User: The target is a Solanum peptidylprolyl isomerase, and the binder is a nanobody.

Target: MSVMINNSILWVWNLNSVTEDEDIYTIFSRFEIVIFAQIIRDLETWDSHCYGFIEFEDNEACELAYFNMYNAIIDDRRIHVSFSHETILNIQQDNNQHE

Starting nanobody: QVQLVESGGGSVQAGGSLRLSCAASGQTSSIKMMGWFRQAPGKEREGVAALSTGFPFPYYADSVKGRFTVSLDNAKNTVYLQMNSLKPEDTALYYCAAMVGSGSAYRRNSKNIYWGQGTQVTVSA

This is the structural model for those sequences.
Amino acid sequence: MSVMINNSILWVWNLNSVTEDEDIYTIFSRFEIVIFAQIIRDLETWDSHCYGFIEFEDNEACELAYFNMYNAIIDDRRIHVSFSHETILNIQQDNNQHE
Amino acid sequence: QVQLVESGGGSVQAGGSLRLSCAASGQTSSIKMMGWFRQAPGKEREGVAALSTGFPFPYYADSVKGRFTVSLDNAKNTVYLQMNSLKPEDTALYYCAAMVGSGSAYRRNSKNIYWGQGTQVTVSA
């Protein structure tokens, strides 16, 4: 059985270490309805890994956010956005997340 | 200032379960992350599980994935750790921790982390 690929999740890379979950939520909510946003942090130090993800209400919202935020600048950093795949989450070697 | 009070520790046989609680008080609106660390005798303190208070998506150490569940009740400013299928190697003093920060601030060092007193968990074979 195939694993369901969540096409409503957008990954954000190259964030400034000062950028927080609420910042990402607020910025991306200007385009479409955001369900949640989270910055990935180190379990031992709680420092930002400088990337995170955003779940939108549907695939169309996610696609619109991708194009609107492609190469945007957040906290003086040019970010990179990419669509989510279950394989990418496994490769990141972060804490296990039950989806 | 933030104060943390843990409860729920104790002794249990291997395969058993315990639930830890940690209530935060004081300037709780400034808390950005809460979680659990543990320290076994003669070992360094290690991270176990954590959640961001804004949009909680849990972090787990590999050694506890699938067995432990962290959760957060924002209304009560309380973080929980449900520990199932406990093993003797889970024996440790468990500490609640909270990270305090401001919106754009980056102060995420040990000075910005508040700690509870710890609660002992002992798992006998």
């Amino acid at each position: 059985m195939s694993v369901m690929i969540n096409n409503s999740i957008l990954w954000v890379w190259n964030l400034n270490s000062v950028t927080e979950d609420e910042d990402i939520y607020t910025i991306f909510s200007r385009f479409e309805i955001v369900i949640f946003a989270q910055i990935i942090r180190d379990l031992e130090t709680w420092d930002s890994h400088c990337y995170g993800f955003i779940e939108f209400e549907d695939n169309e919202a996610c696609e619109l956010a991708y194009f609107n935020m492609y190469n945007a600048i957040i906290d003086d950093r040019r970010i990179h956005v990419s669509f989510s795949h279950e394989t990418i989450l496994n490769i990141q070697q972060d804490n296990n997340q039950h989806e | 200032q933030v104060q943390l009070v843990e409860s729920g520790g104790g002794s249990v046989q291997a395969g058993g379960s315990l639930r830890l609680s940690c209530a935060a008080s004081g300037q709780t609106s400034s808390i950005k992350m809460m979680g659990w660390f543990r320290q076994a005798p003669g070992k360094e303190r290690e991270g176990v599980a954590a959640l961001s208070t804004g949009f909680p998506f849990p972090y787990y150490a590999d050694s506890v994935k699938g067995r432990f569940t962290v959760s957060l009740d924002n209304a009560k400013n309380t973080v929980y750790l449900q520990m199932n299928s406990l093993k003797p190697e889970d024996t440790a003093l468990y500490y609640c921790a909270a990270m305090v920060g401001s919106g754009s601030a980056y102060r995420r060092n040990s000075k910005n982390i508040y700690w509870g007193q710890g609660t002992q968990v002992t798992v006998s074979a």

Expert: All structures and binding effects here are model predictions, and experiments might show something different.

User: Numbering straight along each chain, what does A50F+I113Q do to the nanobody?

Expert: It is predicted to be severely damaging, leaving no reliable binding pose. Originally, Ala50 in CDR2 rests against the target's Trp46, while Ile113 in CDR3 grazes target Thr45 and Trp46. Phenylalanine may crowd the tryptophan, or polar glutamine may suit it poorly.

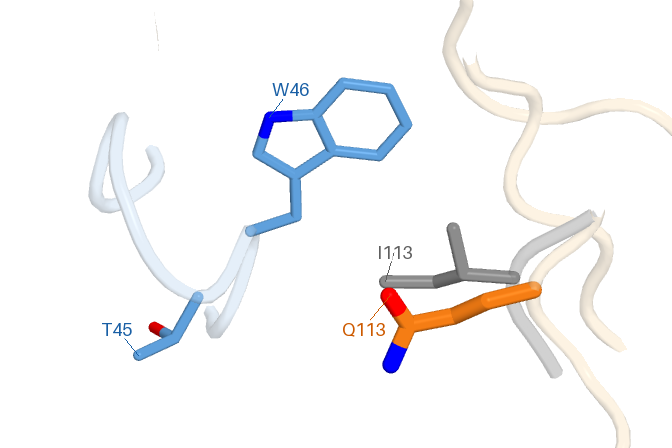
I113Q near target Thr45 and Trp46, overlaid on the earlier pose, with the old side chain gray, the new one orange and target residues blue. These views use one predicted model apiece and draw its polar contacts as dashes; some don't hold up in repeat predictions, and the text doesn't count them.

User: What about M99R?

Expert: This is predicted to be advantageous, and it becomes the incumbent. Met99 in CDR3 lies against target Trp46. Arginine's long side chain keeps that contact and adds a salt bridge to target Glu20, which apparently outweighs repulsion from the target's nearby Arg41.

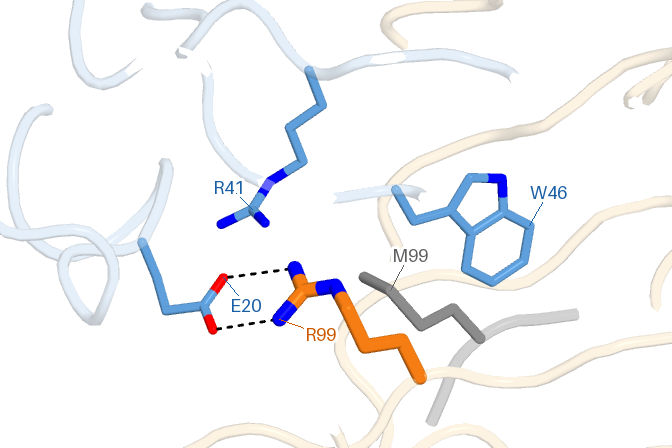
M99R with target Glu20, Arg41 and Trp46.

User: And Y59H+R99S+R108T+K111S?

Expert: The prediction is heavily damaging, with no dependable pose. In the incumbent, CDR2's Tyr59 hydrogen-bonds to target Gln38 and the Ile39 backbone and leans on Arg41. Histidine has less reach, and serine cannot reproduce Arg99's salt bridge. These are likelier causes than replacing CDR3's Arg108 and Lys111, which have no stable contacts.

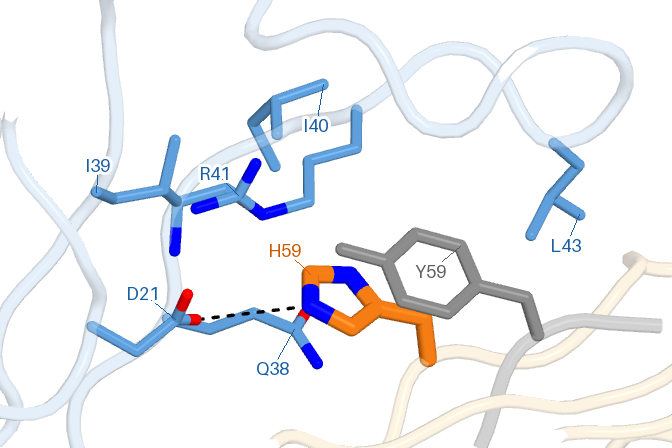
Y59H with target Gln38, Ile39 and Arg41.

User: How does S52E+Y59W+R99L+R108K fare?

Expert: It is predicted to be very damaging, and no convincing complex forms. Tryptophan lacks Tyr59's hydroxyl, and leucine lacks Arg99's charge. Ser52 in CDR2 brushes target Asp21, so glutamate there could also be repelled. The effects cannot be separated.

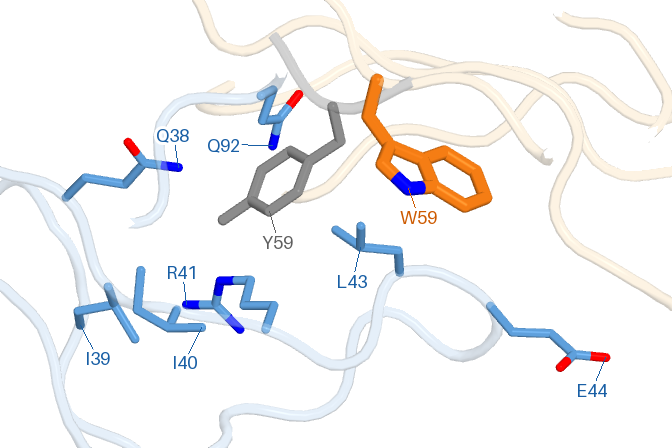
Y59W with target Gln38, Ile39 and Arg41.

User: What happens with G35S+Y59R?

Expert: The pair is predicted to be strongly damaging, and the nanobody docks differently. Arg59 trades tyrosine's hydrogen bonds to target Gln38 and Ile39 for one to the Arg41 backbone, lying against Ile40 and Leu43. In CDR1, Ser35 loses glycine's faint contact with target Trp46. Either mutation could drive the shift.

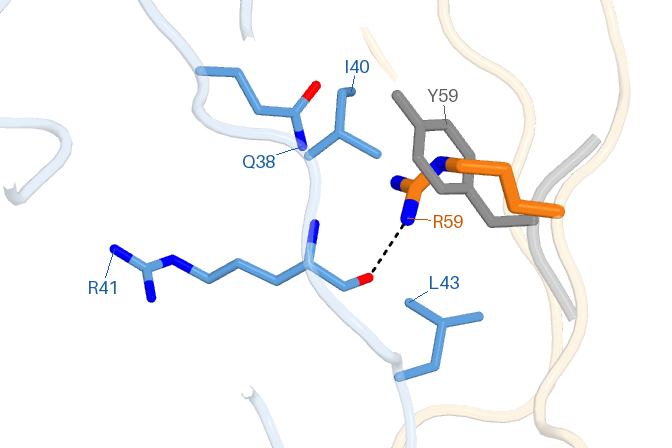
Y59R with target Gln38, Ile40, Arg41 and Leu43, the old binder overlaid on the new pose.

User: And F55W alone?

Expert: It is predicted to be tolerated, without a clear gain, so the incumbent stays. The CDR2 ring moves from target Tyr25 to Phe36, apparently exchanging one aromatic contact for a comparable one.

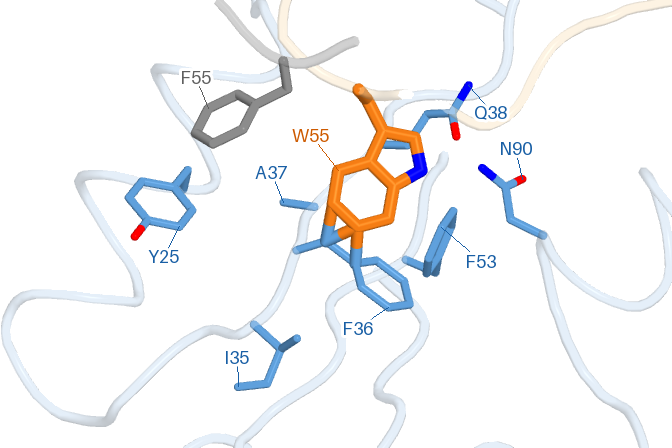
F55W with target Tyr25 and Phe36.

User: What does K32D+G35M+S52L+S102D do?

Expert: A severely damaging effect is predicted, with no trustworthy pose. Lys32 in CDR1 normally touches target Glu20 and forms a salt bridge with Glu22. Aspartate there, and at CDR3's Ser102 near target Glu20, would face like charges. Met35 and Leu52 also add bulk where small residues sat.

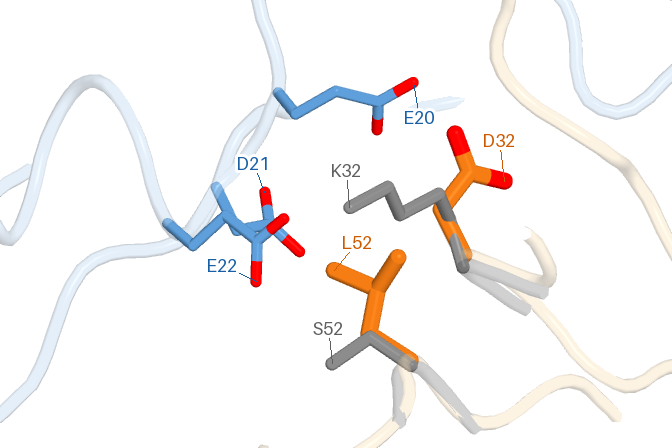
S52L and K32D near target Glu20, Asp21 and Glu22, overlaid on the earlier pose.

User: What about F57A+R108A?

Expert: The pair is predicted to be tolerated, about level with the incumbent, which stays. Like Phe57, Ala57 in CDR2 contacts target Phe36 and Gln38, and its backbone gains a hydrogen bond to Gln38, so the ring seems dispensable. The binder's Ala108 grazes target Val18, while its Ile113 slips off target Trp46.

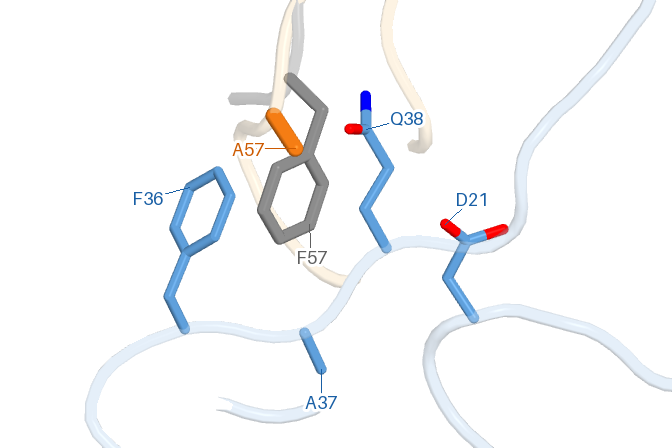
F57A with target Phe36 and Gln38.

User: And G35R+Y59L?

Expert: This is predicted to be badly damaging, with no settled pose. Leucine cannot supply Tyr59's side-chain hydrogen bonds, and arginine may not fit where Gly35 borders target Trp46.

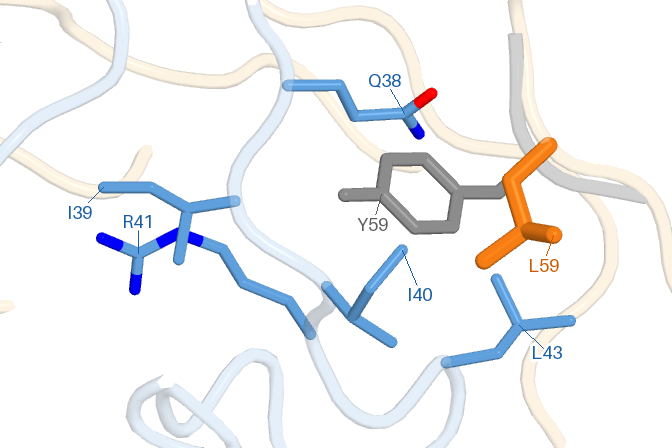
Y59L near target Gln38, Ile39 and Arg41, overlaid on the earlier pose.

User: How about S52F+A97W+A98E+R108H?

Expert: The predicted effect is severely damaging, and the docking becomes unreliable. CDR3's Ala97 sits against target Trp46, with Ala98 at its fringe. Larger residues there could disrupt that fit, as could phenylalanine beside target Asp21.

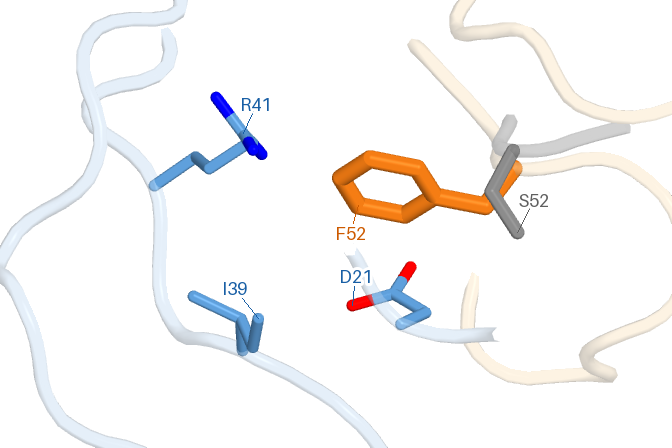
S52F near target Asp21, Ile39 and Arg41, overlaid on the earlier pose.

User: What comes of G35N+G101V?

Expert: It is predicted to be highly damaging, with no credible pose. Gly35 skims target Trp46, and CDR3's Gly101 skims target Glu20. Either substitution adds bulk and restricts the backbone, though every mutant replacing Gly35 so far has fared poorly.

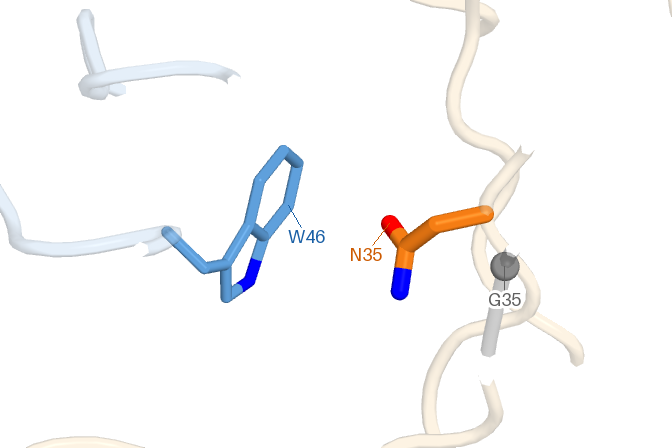
G35N with target Trp46.

User: And A50G?

Expert: It is predicted to be damaging, though less drastically. Removing the methyl group ends the contact with target Trp46. The binder's Phe57 and Tyr59 also lose contacts with target Gln38, suggesting that Ala50 helps seat CDR2.

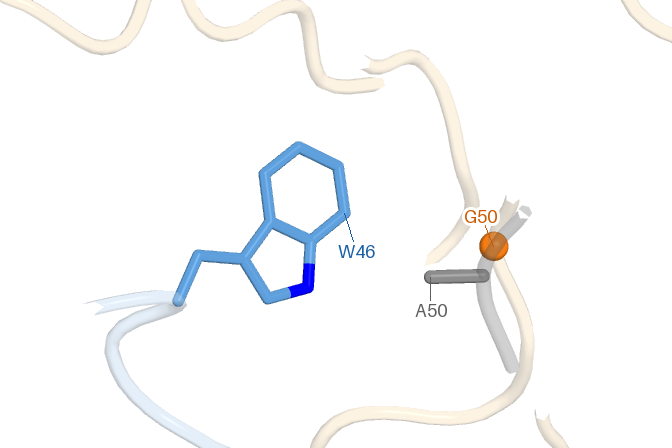
A50G with target Trp46.

User: What does G54L+G101V do?

Expert: The pair is predicted to be advantageous and becomes the incumbent. Gly54 in CDR2 has no stable contact, whereas leucine lies against target Asp21 and Glu22. Val101 settles onto target Glu20, which the binder's Lys32 stops touching. Binder Ser52 gains a hydrogen bond to target Gln38, and binder Phe55 reaches target Ile35 and Phe36.

Better surface coverage may explain the gain, though neither mutation earns sole credit. Since valine is accommodated here, G35N looks the likelier problem in G35N+G101V.

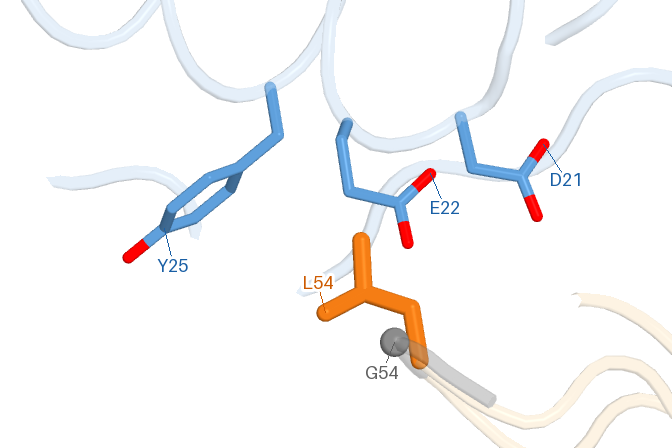
G54L with target Asp21, Glu22 and Tyr25.

User: And F55A+F57Y+R108Q+K111R?

Expert: This too is predicted to be advantageous, giving a new incumbent. Ala55 exchanges the ring's contacts with target Tyr25, Ile35, Phe36 and Ala37 for Gln38. Tyr57 gives up packing against target Phe36, Gln38, Ile40 and Phe53, instead touching Met4 and hydrogen-bonding to Gln38 through its backbone. The binder's Pro56 now covers target Phe36.

Gln108 loses a salt bridge that arginine had by now formed with target Asp23, and Arg111 makes no stable contact. Binder Ser52 and Leu54 lose contacts too, so the contacts do not readily explain the gain.

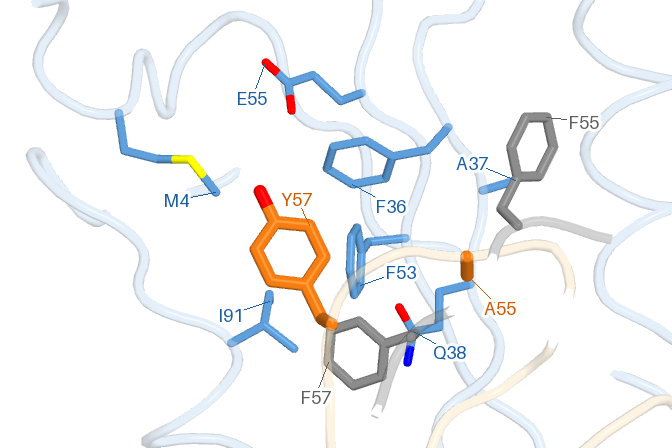
F57Y and F55A with target Met4, Phe36, Gln38 and Phe53.

User: What about K32F+S52R+A55E+R111W?

Expert: The combination is predicted to be very damaging, with no reliable pose. Phenylalanine cannot keep Lys32's salt bridge to target Glu22, and arginine may be too large where Ser52 now hydrogen-bonds to target Asp21. Glu55 adds charge beside target Gln38, while binder position 111 has no steady contact to lose.

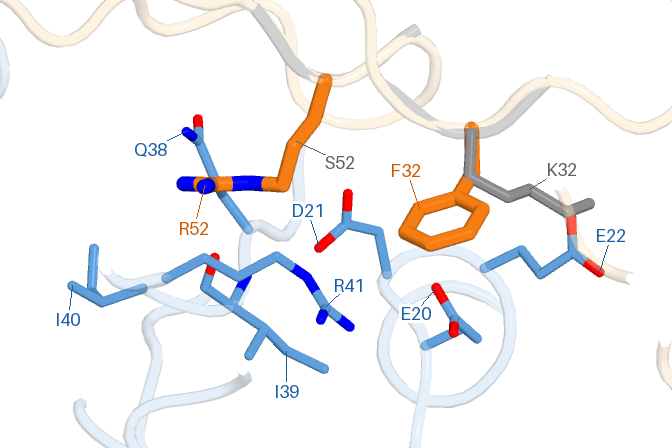
S52R and K32F near target Asp21, Glu22 and Arg41, overlaid on the earlier pose.

User: What does the reversion R99M do?

Expert: It is predicted to be damaging. Methionine still lies against target Arg41 and Trp46, but the salt bridge to Glu20 disappears. A new one between binder Arg107 and target Asp75 apparently does not compensate. This agrees with M99R in pointing to the value of the charge.

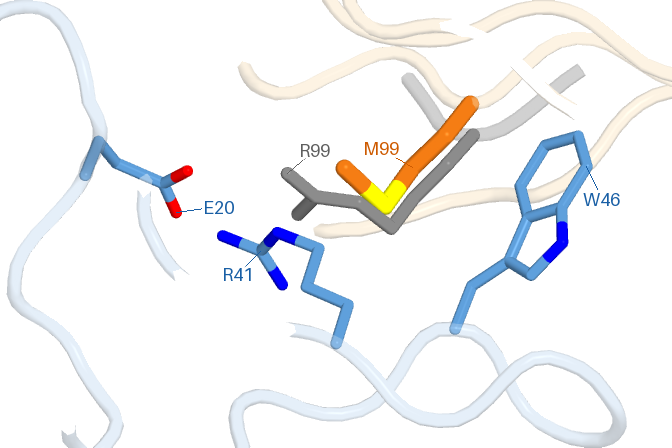
R99M with target Glu20, Arg41 and Trp46.

User: And A55H+Y57M+P58S+Y106M?

Expert: A plainly damaging effect is predicted. His55 moves from target Gln38 to Phe36, which binder Pro56 leaves. Met57 touches target Phe36, Gln38 and Phe53 but loses Met4 and the backbone hydrogen bond to Gln38. In CDR3, Met106 drops tyrosine's contact with target Val18. These losses may outweigh the new packing, and Ser58, though it has no steady contact, could loosen CDR2.

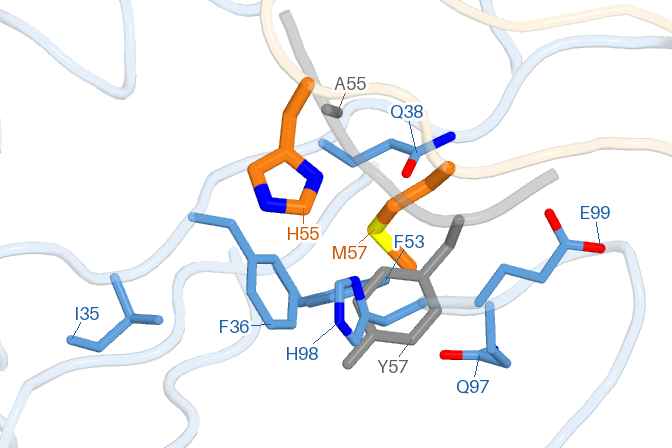
Y57M and A55H with target Phe36, Gln38 and Phe53.

User: How does S52R+P56T+Y59R+N109G fare?

Expert: It is predicted to be severely damaging. Arg52 gains a salt bridge to target Asp21 and a hydrogen bond to the Ile39 backbone, but approaches the like-charged Arg41. Arg59 keeps the bond to target Arg41's backbone, loses the one to Ile39 and shifts its packing to Leu43. Thr56 leaves target Phe36, binder Tyr57 loses its bond to target Gln38, and Gly109 makes no steady contact. The new salt bridge seemingly cannot offset this rearrangement.

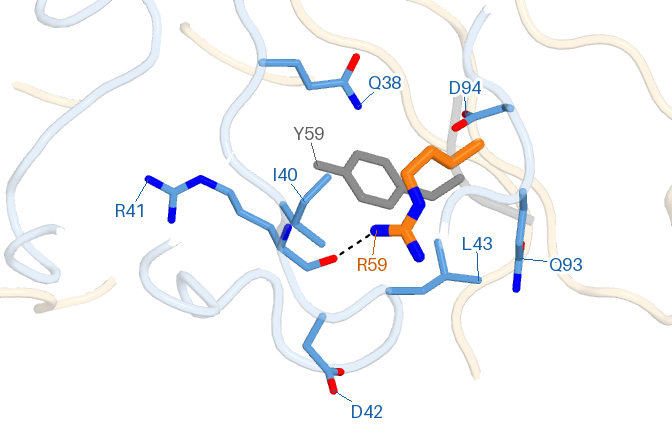
Y59R with target Gln38, Ile40, Arg41 and Leu43.

User: Which design is best overall?

Expert: The incumbent carrying G54L+F55A+F57Y+M99R+G101V+R108Q+K111R is predicted to be far better than the start, with a confidently modelled interface.

Final nanobody: QVQLVESGGGSVQAGGSLRLSCAASGQTSSIKMMGWFRQAPGKEREGVAALSTLAPYPYYADSVKGRFTVSLDNAKNTVYLQMNSLKPEDTALYYCAARVVSGSAYRQNSRNIYWGQGTQVTVSA

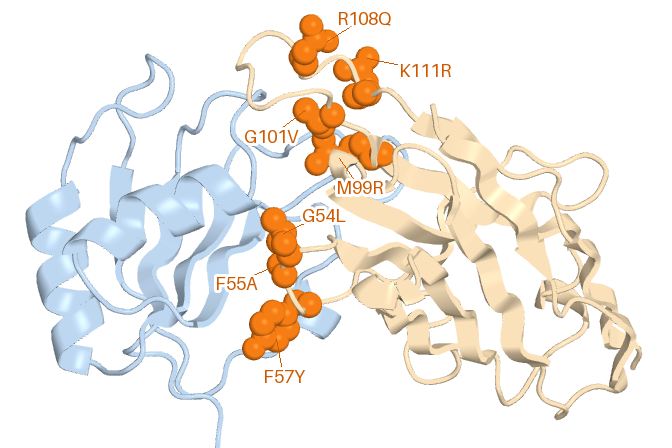
The final complex, with the target pale blue, the binder pale orange and side chains that differ from the start as orange spheres.

User: What does this target want from a binder?

Expert: The predictions favor a nonpolar cradle for target Trp46, built from binder Met33, Phe37, Ala50, Ala97, Ile113 and the stem of Arg99. Alanine does better than glycine at binder position 50, and mutants that enlarge Gly35, Ala50 or Ala97 all fare badly, though always alongside other mutations.

The target's acidic patch favors complementary partners: Arg99 for Glu20, the best-isolated gain, Lys32 for Glu22, and small, hydrogen-bonding Ser52 for Asp21. Leu54 and Val101 help as a pair near this patch.

Along the target's strand and adjoining loop, the predictions favor binder Tyr59 bonding to the backbone of Ile39 and Arg41, with the binder's backbone at position 57 meeting Gln38. Binder positions 55 and 57 need no large rings. The predictions argue for avoiding acidic residues facing the acidic patch, crowding around target Trp46, and replacing binder Tyr59 or Ser52, although neither is ever mutated alone.